Mutating a nanobody against a HicA family toxin

The target is a HicA family toxin from a type II toxin-antitoxin system, possibly just one domain of it.

Target sequence: MKVKKVKSVKDLLEANGWKYSRTKGDHAIYRKEGAPRSIPIPGKDNDEVAIGTLMSILRQAGLKESDFDKI

Starting nanobody sequence: QVQLVETGGGLVQPGGSLRLSCTASGFLADYSNMTWYRQAPGKQRELVAVIMFSDGRTNYTDSVRGRFTISRDNTKNMVYLQMNSLKPEDTAVYYCNVTVYASWGQGTQVTVSS

In silico complex, binder last:
Amino acid sequence: MKVKKVKSVKDLLEANGWKYSRTKGDHAIYRKEGAPRSIPIPGKDNDEVAIGTLMSILRQAGLKESDFDKI
Amino acid sequence: QVQLVETGGGLVQPGGSLRLSCTASGFLADYSNMTWYRQAPGKQRELVAVIMFSDGRTNYTDSVRGRFTISRDNTKNMVYLQMNSLKPEDTAVYYCNVTVYASWGQGTQVTVSS
């Protein structure tokens, strides 16, 4: 699994219908119409995302690492 | 405040093409990604296409990938959806969205029928 920056993860979510809603503490909160739960993303745009965090975000969004290749 | 007006819908035969336009009026939504959604009767509204403000990358729902193309005119806050090889299952009201929290417009009806 390749290292990703927080900005790249936000771009992936936005490319898949997730929208920034608000910041809660150090987390950007994303929401999607029809999805029952929001997705919190920790860190600043240029931070690298820990692999475990990336996998959790992808799971919550119903996405896979290969979805980065589609954008 | 931004008002979204979708145009270009109509009745077309299977295999045909349509080009939808989204015109923003009023104060511009700033720099949000621009999107197309659609809603068929009795179904939830679904994402169709997105174009990223920052660098112009695009994404599509799988059922339209290779057939639909989203584009925008950066100078006019307009977004387009070129729809080729239309199928009956593409029949829906199509909506654009140009801000994170913009209200929905009235949409434009696309009907694909022989």

The site on the target spans helix residues such as D11, E14 and A15, the strand K19 to S21, and loop residues including G17, E33 and I71. Numbering is sequential along each chain and follows no antibody scheme. Every structure and binding effect here is computed, not measured. Each variant mutates the incumbent, the best nanobody so far, and is compared with it.

1. N59V replaces a polar CDR2 residue in the starting design, which has no reliably modelled binding mode. Is it predicted to hurt or help binding? Result: It helps, and this variant becomes the incumbent. V59 rests against target A15 and I71, a nonpolar patch that probably suits valine better than an amide.

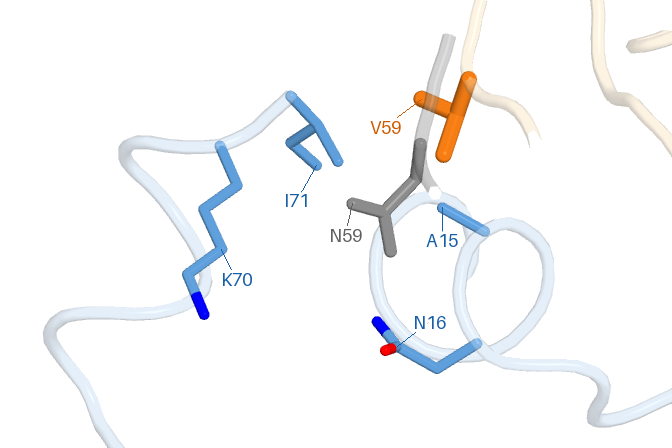
N59V is shown with the old side chain gray, the new one orange, and target A15, N16, K70 and I71 blue. These views use one predicted model apiece and draw its polar contacts as dashes; the description keeps to bonds found in a majority of the models.

2. Y31V and N33P change CDR1, where Y31 grazes target K7 and N33 hydrogen-bonds to target D11 and E14. Can the pair be regarded as beneficial for predicted engagement? Result: No, it is highly detrimental, leaving no dependable pose. Proline cannot donate hydrogen bonds and may distort the loop, but either mutation could be responsible.

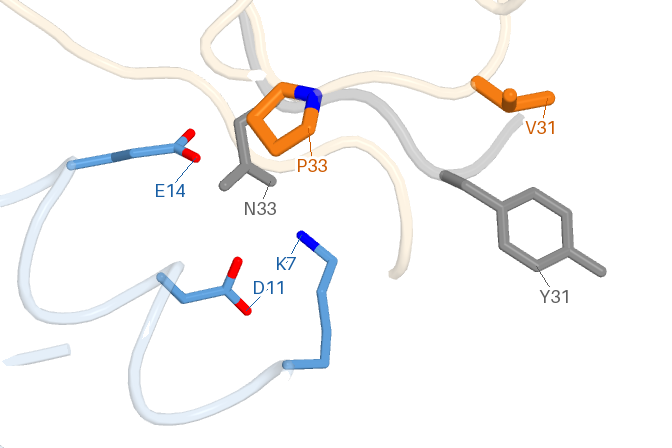
Y31V and N33P are overlaid on the earlier pose, near target K7, D11 and E14.

3. V59L lengthens the side chain lying against target A15 and I71. Is predicted binding better afterward, or not? Result: Not. It is far worse, and the nanobody's placement becomes uncertain. Leucine is also nonpolar, so size and shape seem to matter here.

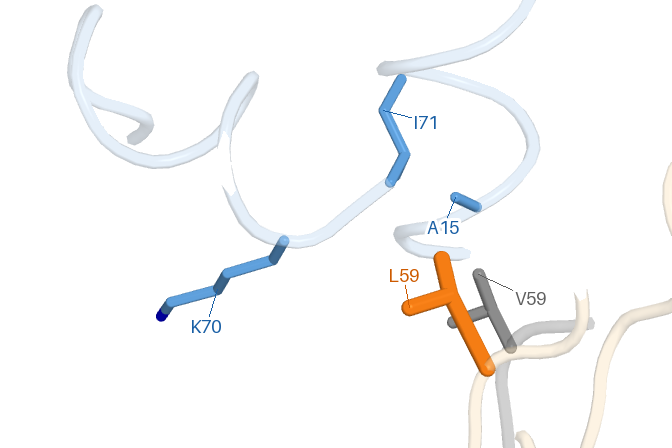
V59L appears beside target A15, K70 and I71.

4. N97S and V100M alter CDR3, where N97 leans on target K19 and V100 just reaches target Y20. Should we expect a better, worse or equivalent binder? Result: A far better one in the prediction, and both mutations carry forward. S97 hydrogen-bonds to target K19, M100 settles against target Y20, and framework Y37 gains a hydrogen bond to the target's G17 backbone. Either mutation might drive the gain.

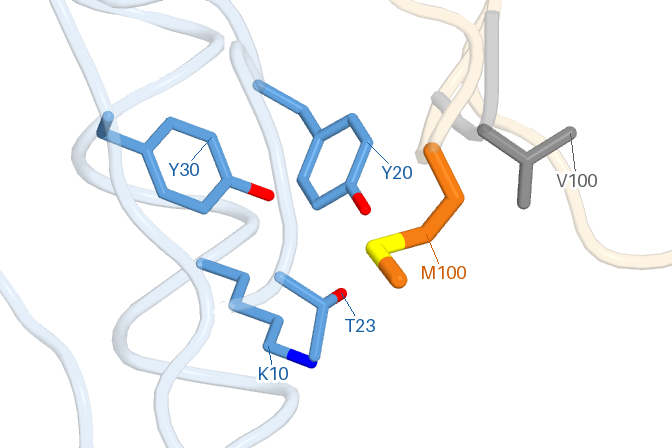
V100M is drawn among target K10, Y20, T23 and Y30.

5. V59N restores asparagine where valine now lightly brushes target A15, K70 and I71. Does it improve modelled binding? Result: No, it makes it much worse, and no convincing complex remains. Even light contact with this patch apparently calls for a compact nonpolar group.

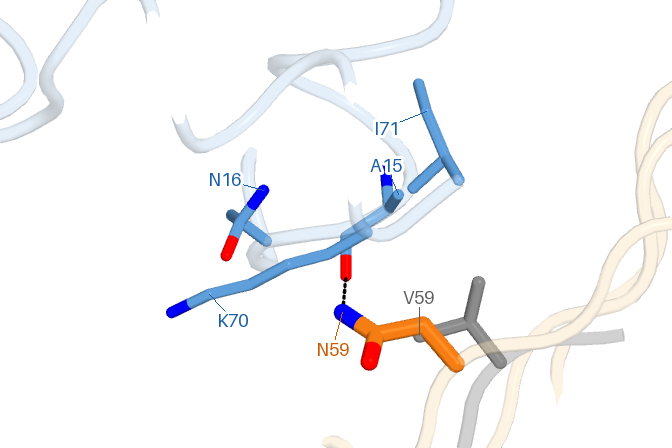
V59N is shown with target A15, N16, K70 and I71.

6. S97N reverts the serine that hydrogen-bonds to target K19, while keeping M100. Does predicted binding survive intact? Result: No, it weakens sharply. N97 merely rests against K19, while binder Y37 loses its bond to target G17 and binder R45 its salt bridge to target E33. Serine thus matters in itself, perhaps because its small size lets the framework approach.

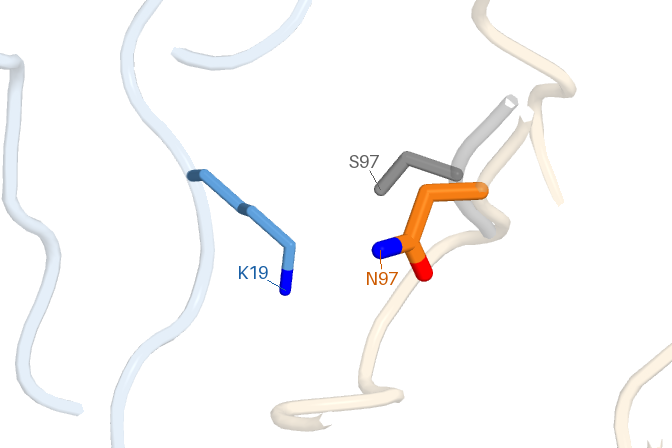
S97N appears next to target K19.

7. T99A trims a CDR3 threonine that touches target E14 and hydrogen-bonds to it. Does this hurt or help computed binding? Result: It hurts badly, leaving the pose unresolved. Alanine has no hydroxyl to offer the carboxylate, which is the likely cause.

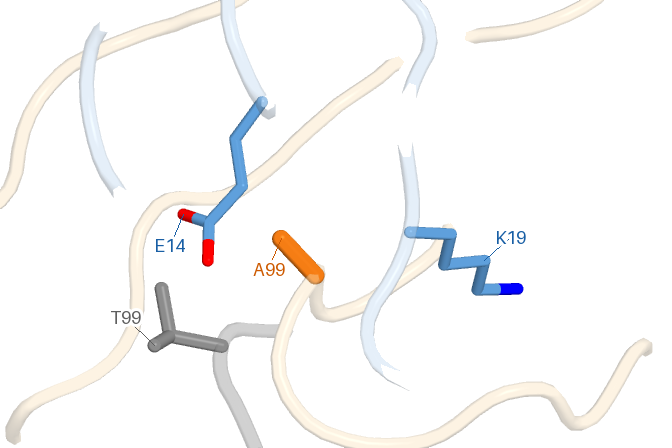
T99A is drawn with target E14.

8. Y101W enlarges a CDR3 residue whose backbone hydrogen-bonds to target K19. Can we call it beneficial for modelled engagement? Result: No, it is strongly detrimental. W101 makes no consistent contact with the target. Tryptophan has the same backbone, so the original contact does not explain the loss.

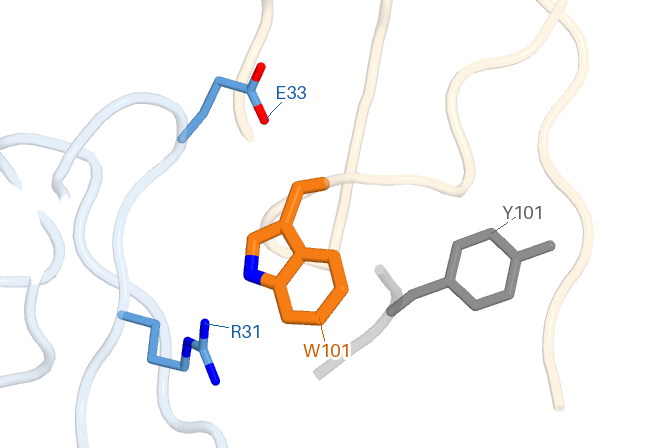
Y101W is shown near target R31 and E33, with the old binder overlaid on the new pose.

9. R57L replaces a CDR2 arginine that lies along target I71 and hydrogen-bonds to its backbone. Is computed binding better, or not? Result: Not. It is much worse, with no trustworthy placement. Leucine offers nonpolar surface but presumably lacks the reach and hydrogen-bond donors needed here.

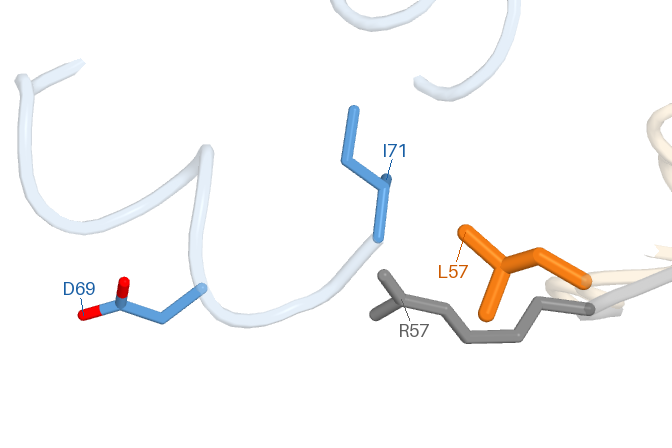
R57L is superimposed on the earlier pose, beside target D69 and I71.

10. R57V and M100Y change both the arginine bonded to target I71 and the methionine against target Y20. Is the predicted binder better, worse or equivalent? Result: Far worse, and its position is uncertain. Losing arginine may be enough, as R57L suggests, so tyrosine cannot be judged separately.

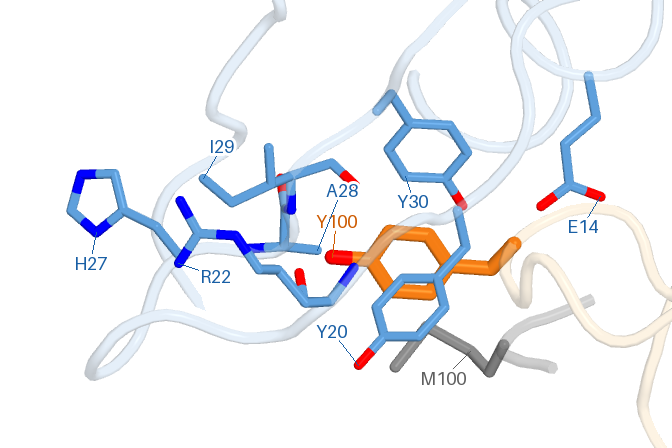
M100Y is overlaid on the earlier pose, among target residues including E14, Y20 and Y30.

11. Y101F and S103L remove hydroxyls from CDR3, where the Y101 backbone bonds to target K19 and S103 skims that same lysine. Do they improve predicted binding? Result: No, they make it far worse, and no clear binding mode emerges. The contacts do not reveal which mutation is responsible.

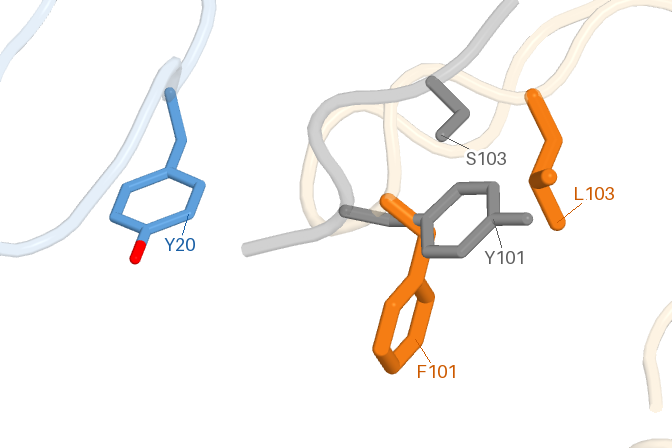
Y101F and S103L appear with target Y20.

12. V50Y puts a large ring in CDR2, where valine only grazes target E14 and A15. Does modelled binding come through intact? Result: No, it weakens greatly, leaving no reliable pose. Light contact need not mean spare room, and tyrosine probably crowds the helix.

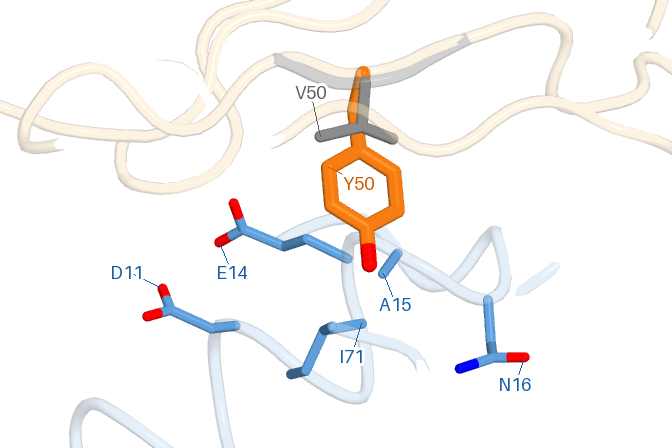
V50Y is laid over the earlier pose, near target D11, E14, A15, N16 and I71.

13. T99S removes a methyl group from the threonine that presses on target E14 and hydrogen-bonds to it. Does it hurt or help predicted binding? Result: It helps, making this variant the incumbent. S99 keeps the hydrogen bond without the packing, so the hydroxyl seems to be the useful part, perhaps orienting more freely on serine.

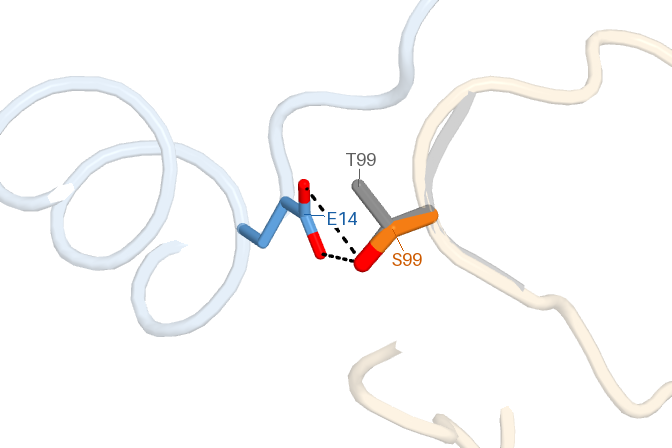
T99S is shown beside target E14.

14. S99G removes the side chain now bonded to target E14. Is that beneficial for computed engagement? Result: No, it is severely detrimental, and the complex becomes doubtful. As with alanine, the missing hydroxyl is the likely reason, and glycine may also loosen the backbone.

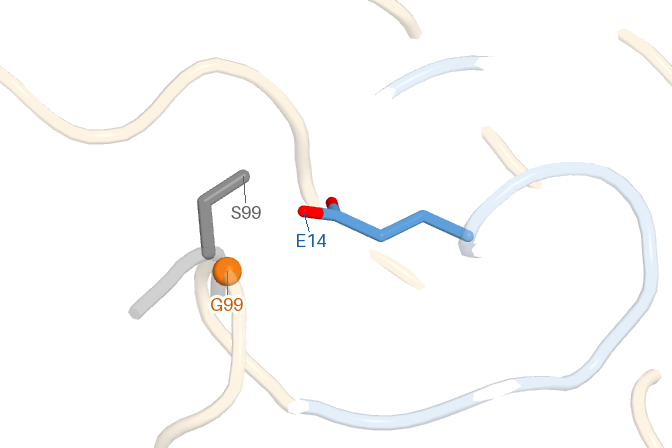
S99G is overlaid on the earlier pose, next to target E14.

15. Y101F, now alone, removes the ring hydroxyl from the residue whose backbone bonds to target K19. Is modelled binding better, or not? Result: Not. It is far worse, with no settled placement. The hydroxyl appears to matter, although the contacts with the target do not show why.

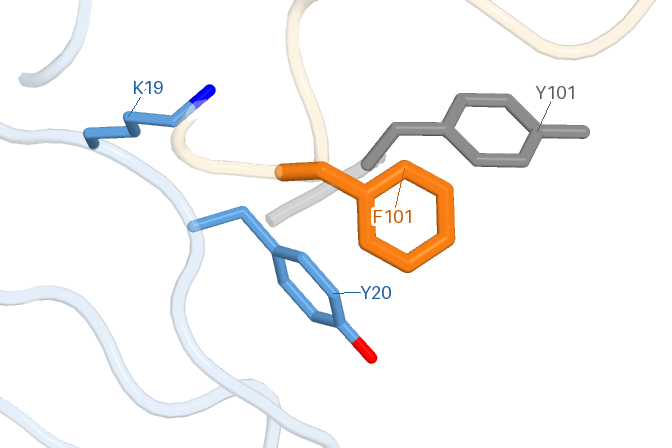
Y101F is superimposed on the earlier pose, with target K19 and Y20.

16. Y101W returns with S99 in place, again changing the residue whose backbone meets target K19. Is the computed binder better, worse or equivalent? Result: Much worse, this time without any credible pose. With phenylalanine also disfavored, added bulk cannot be the whole explanation.

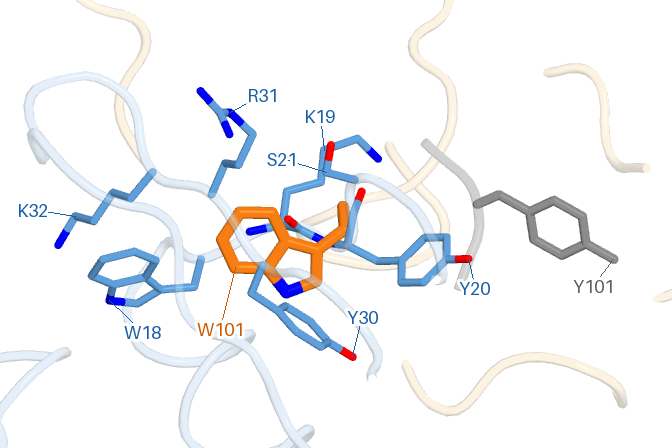
Y101W is overlaid on the earlier pose, among target residues including W18, K19, Y20 and S21.

17. S99N and S103V replace the serine bonded to target E14 and the serine brushing target K19. Do they improve computed binding? Result: No, they make it much worse, leaving the arrangement uncertain. Asparagine may hold its donor too far out for E14, but valine's share of the loss is unknown.

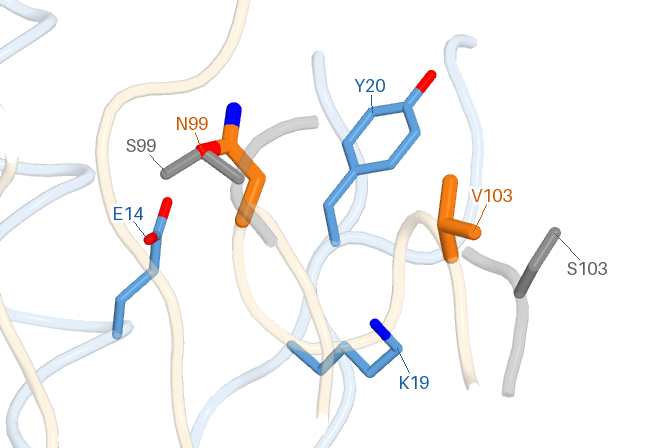
S99N and S103V are laid over the earlier pose, near target E14, K19 and Y20.

18. V50Y is now made in the incumbent carrying S99, where valine still skims target E14 and A15. Does predicted binding survive intact? Result: No, it falls steeply, again with no dependable complex. Crowding against the helix remains the plausible reason.

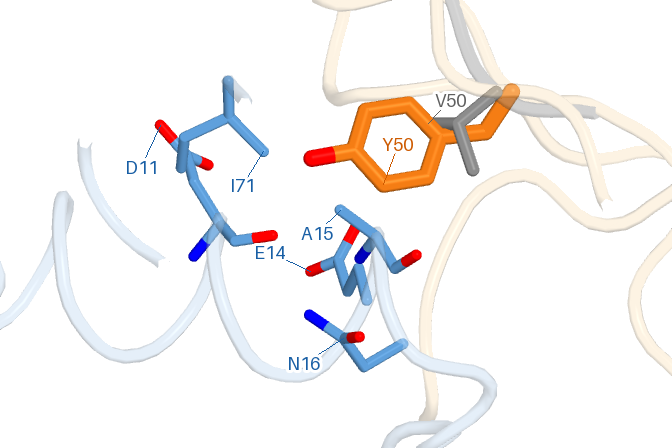
V50Y is superimposed on the earlier pose, beside target residues including E14, A15 and I71.

19. N33H swaps in an imidazole for the amide that hydrogen-bonds to target D11 and E14. Does it hurt or help modelled binding? Result: It hurts greatly, and the nanobody cannot be placed reliably. Histidine can donate hydrogen bonds, but its ring probably fits these carboxylates poorly.

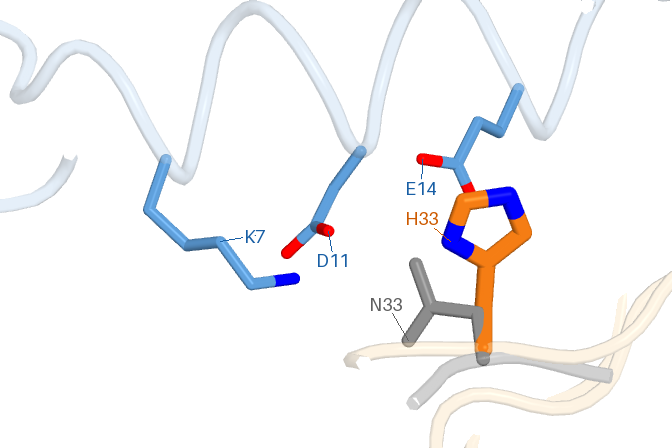
N33H is overlaid on the earlier pose, with target K7, D11 and E14.

The best design overall is variant 13, carrying N59V, N97S, T99S and V100M. It has a confidently modelled interface and is predicted to bind far better than the start.

Final sequence: QVQLVETGGGLVQPGGSLRLSCTASGFLADYSNMTWYRQAPGKQRELVAVIMFSDGRTVYTDSVRGRFTISRDNTKNMVYLQMNSLKPEDTAVYYCSVSMYASWGQGTQVTVSS

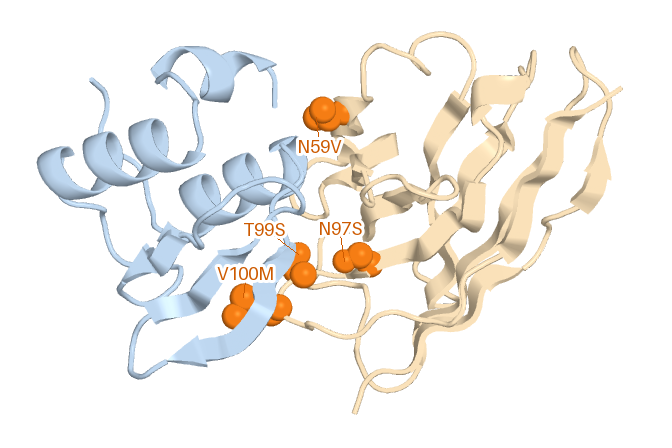
The final complex shows the target in pale blue and the binder in pale orange, with side chains that differ from the start as orange spheres.

What does this target want from a binder? The predictions favor small hydrogen-bonding side chains facing its charges: binder N33 at target D11 and E14, S99 at target E14, and S97 at target K19. They favor compact, nonpolar V59 against target A15 and I71, and the long R57 side chain reaching the target's backbone at D69 and I71. Binder M100 lies against target K10 and Y20, though its own contribution is untested, and position 101 prefers tyrosine for unexplained reasons. The framework also takes part, with Y37 bonding to target G17 and R45 pairing with target E33.

The predictions argue against extra bulk at binder positions 33, 50, 59 and 97, an amide at 59, a nonpolar replacement at 57, and loss of the hydroxyl at 99 or 101.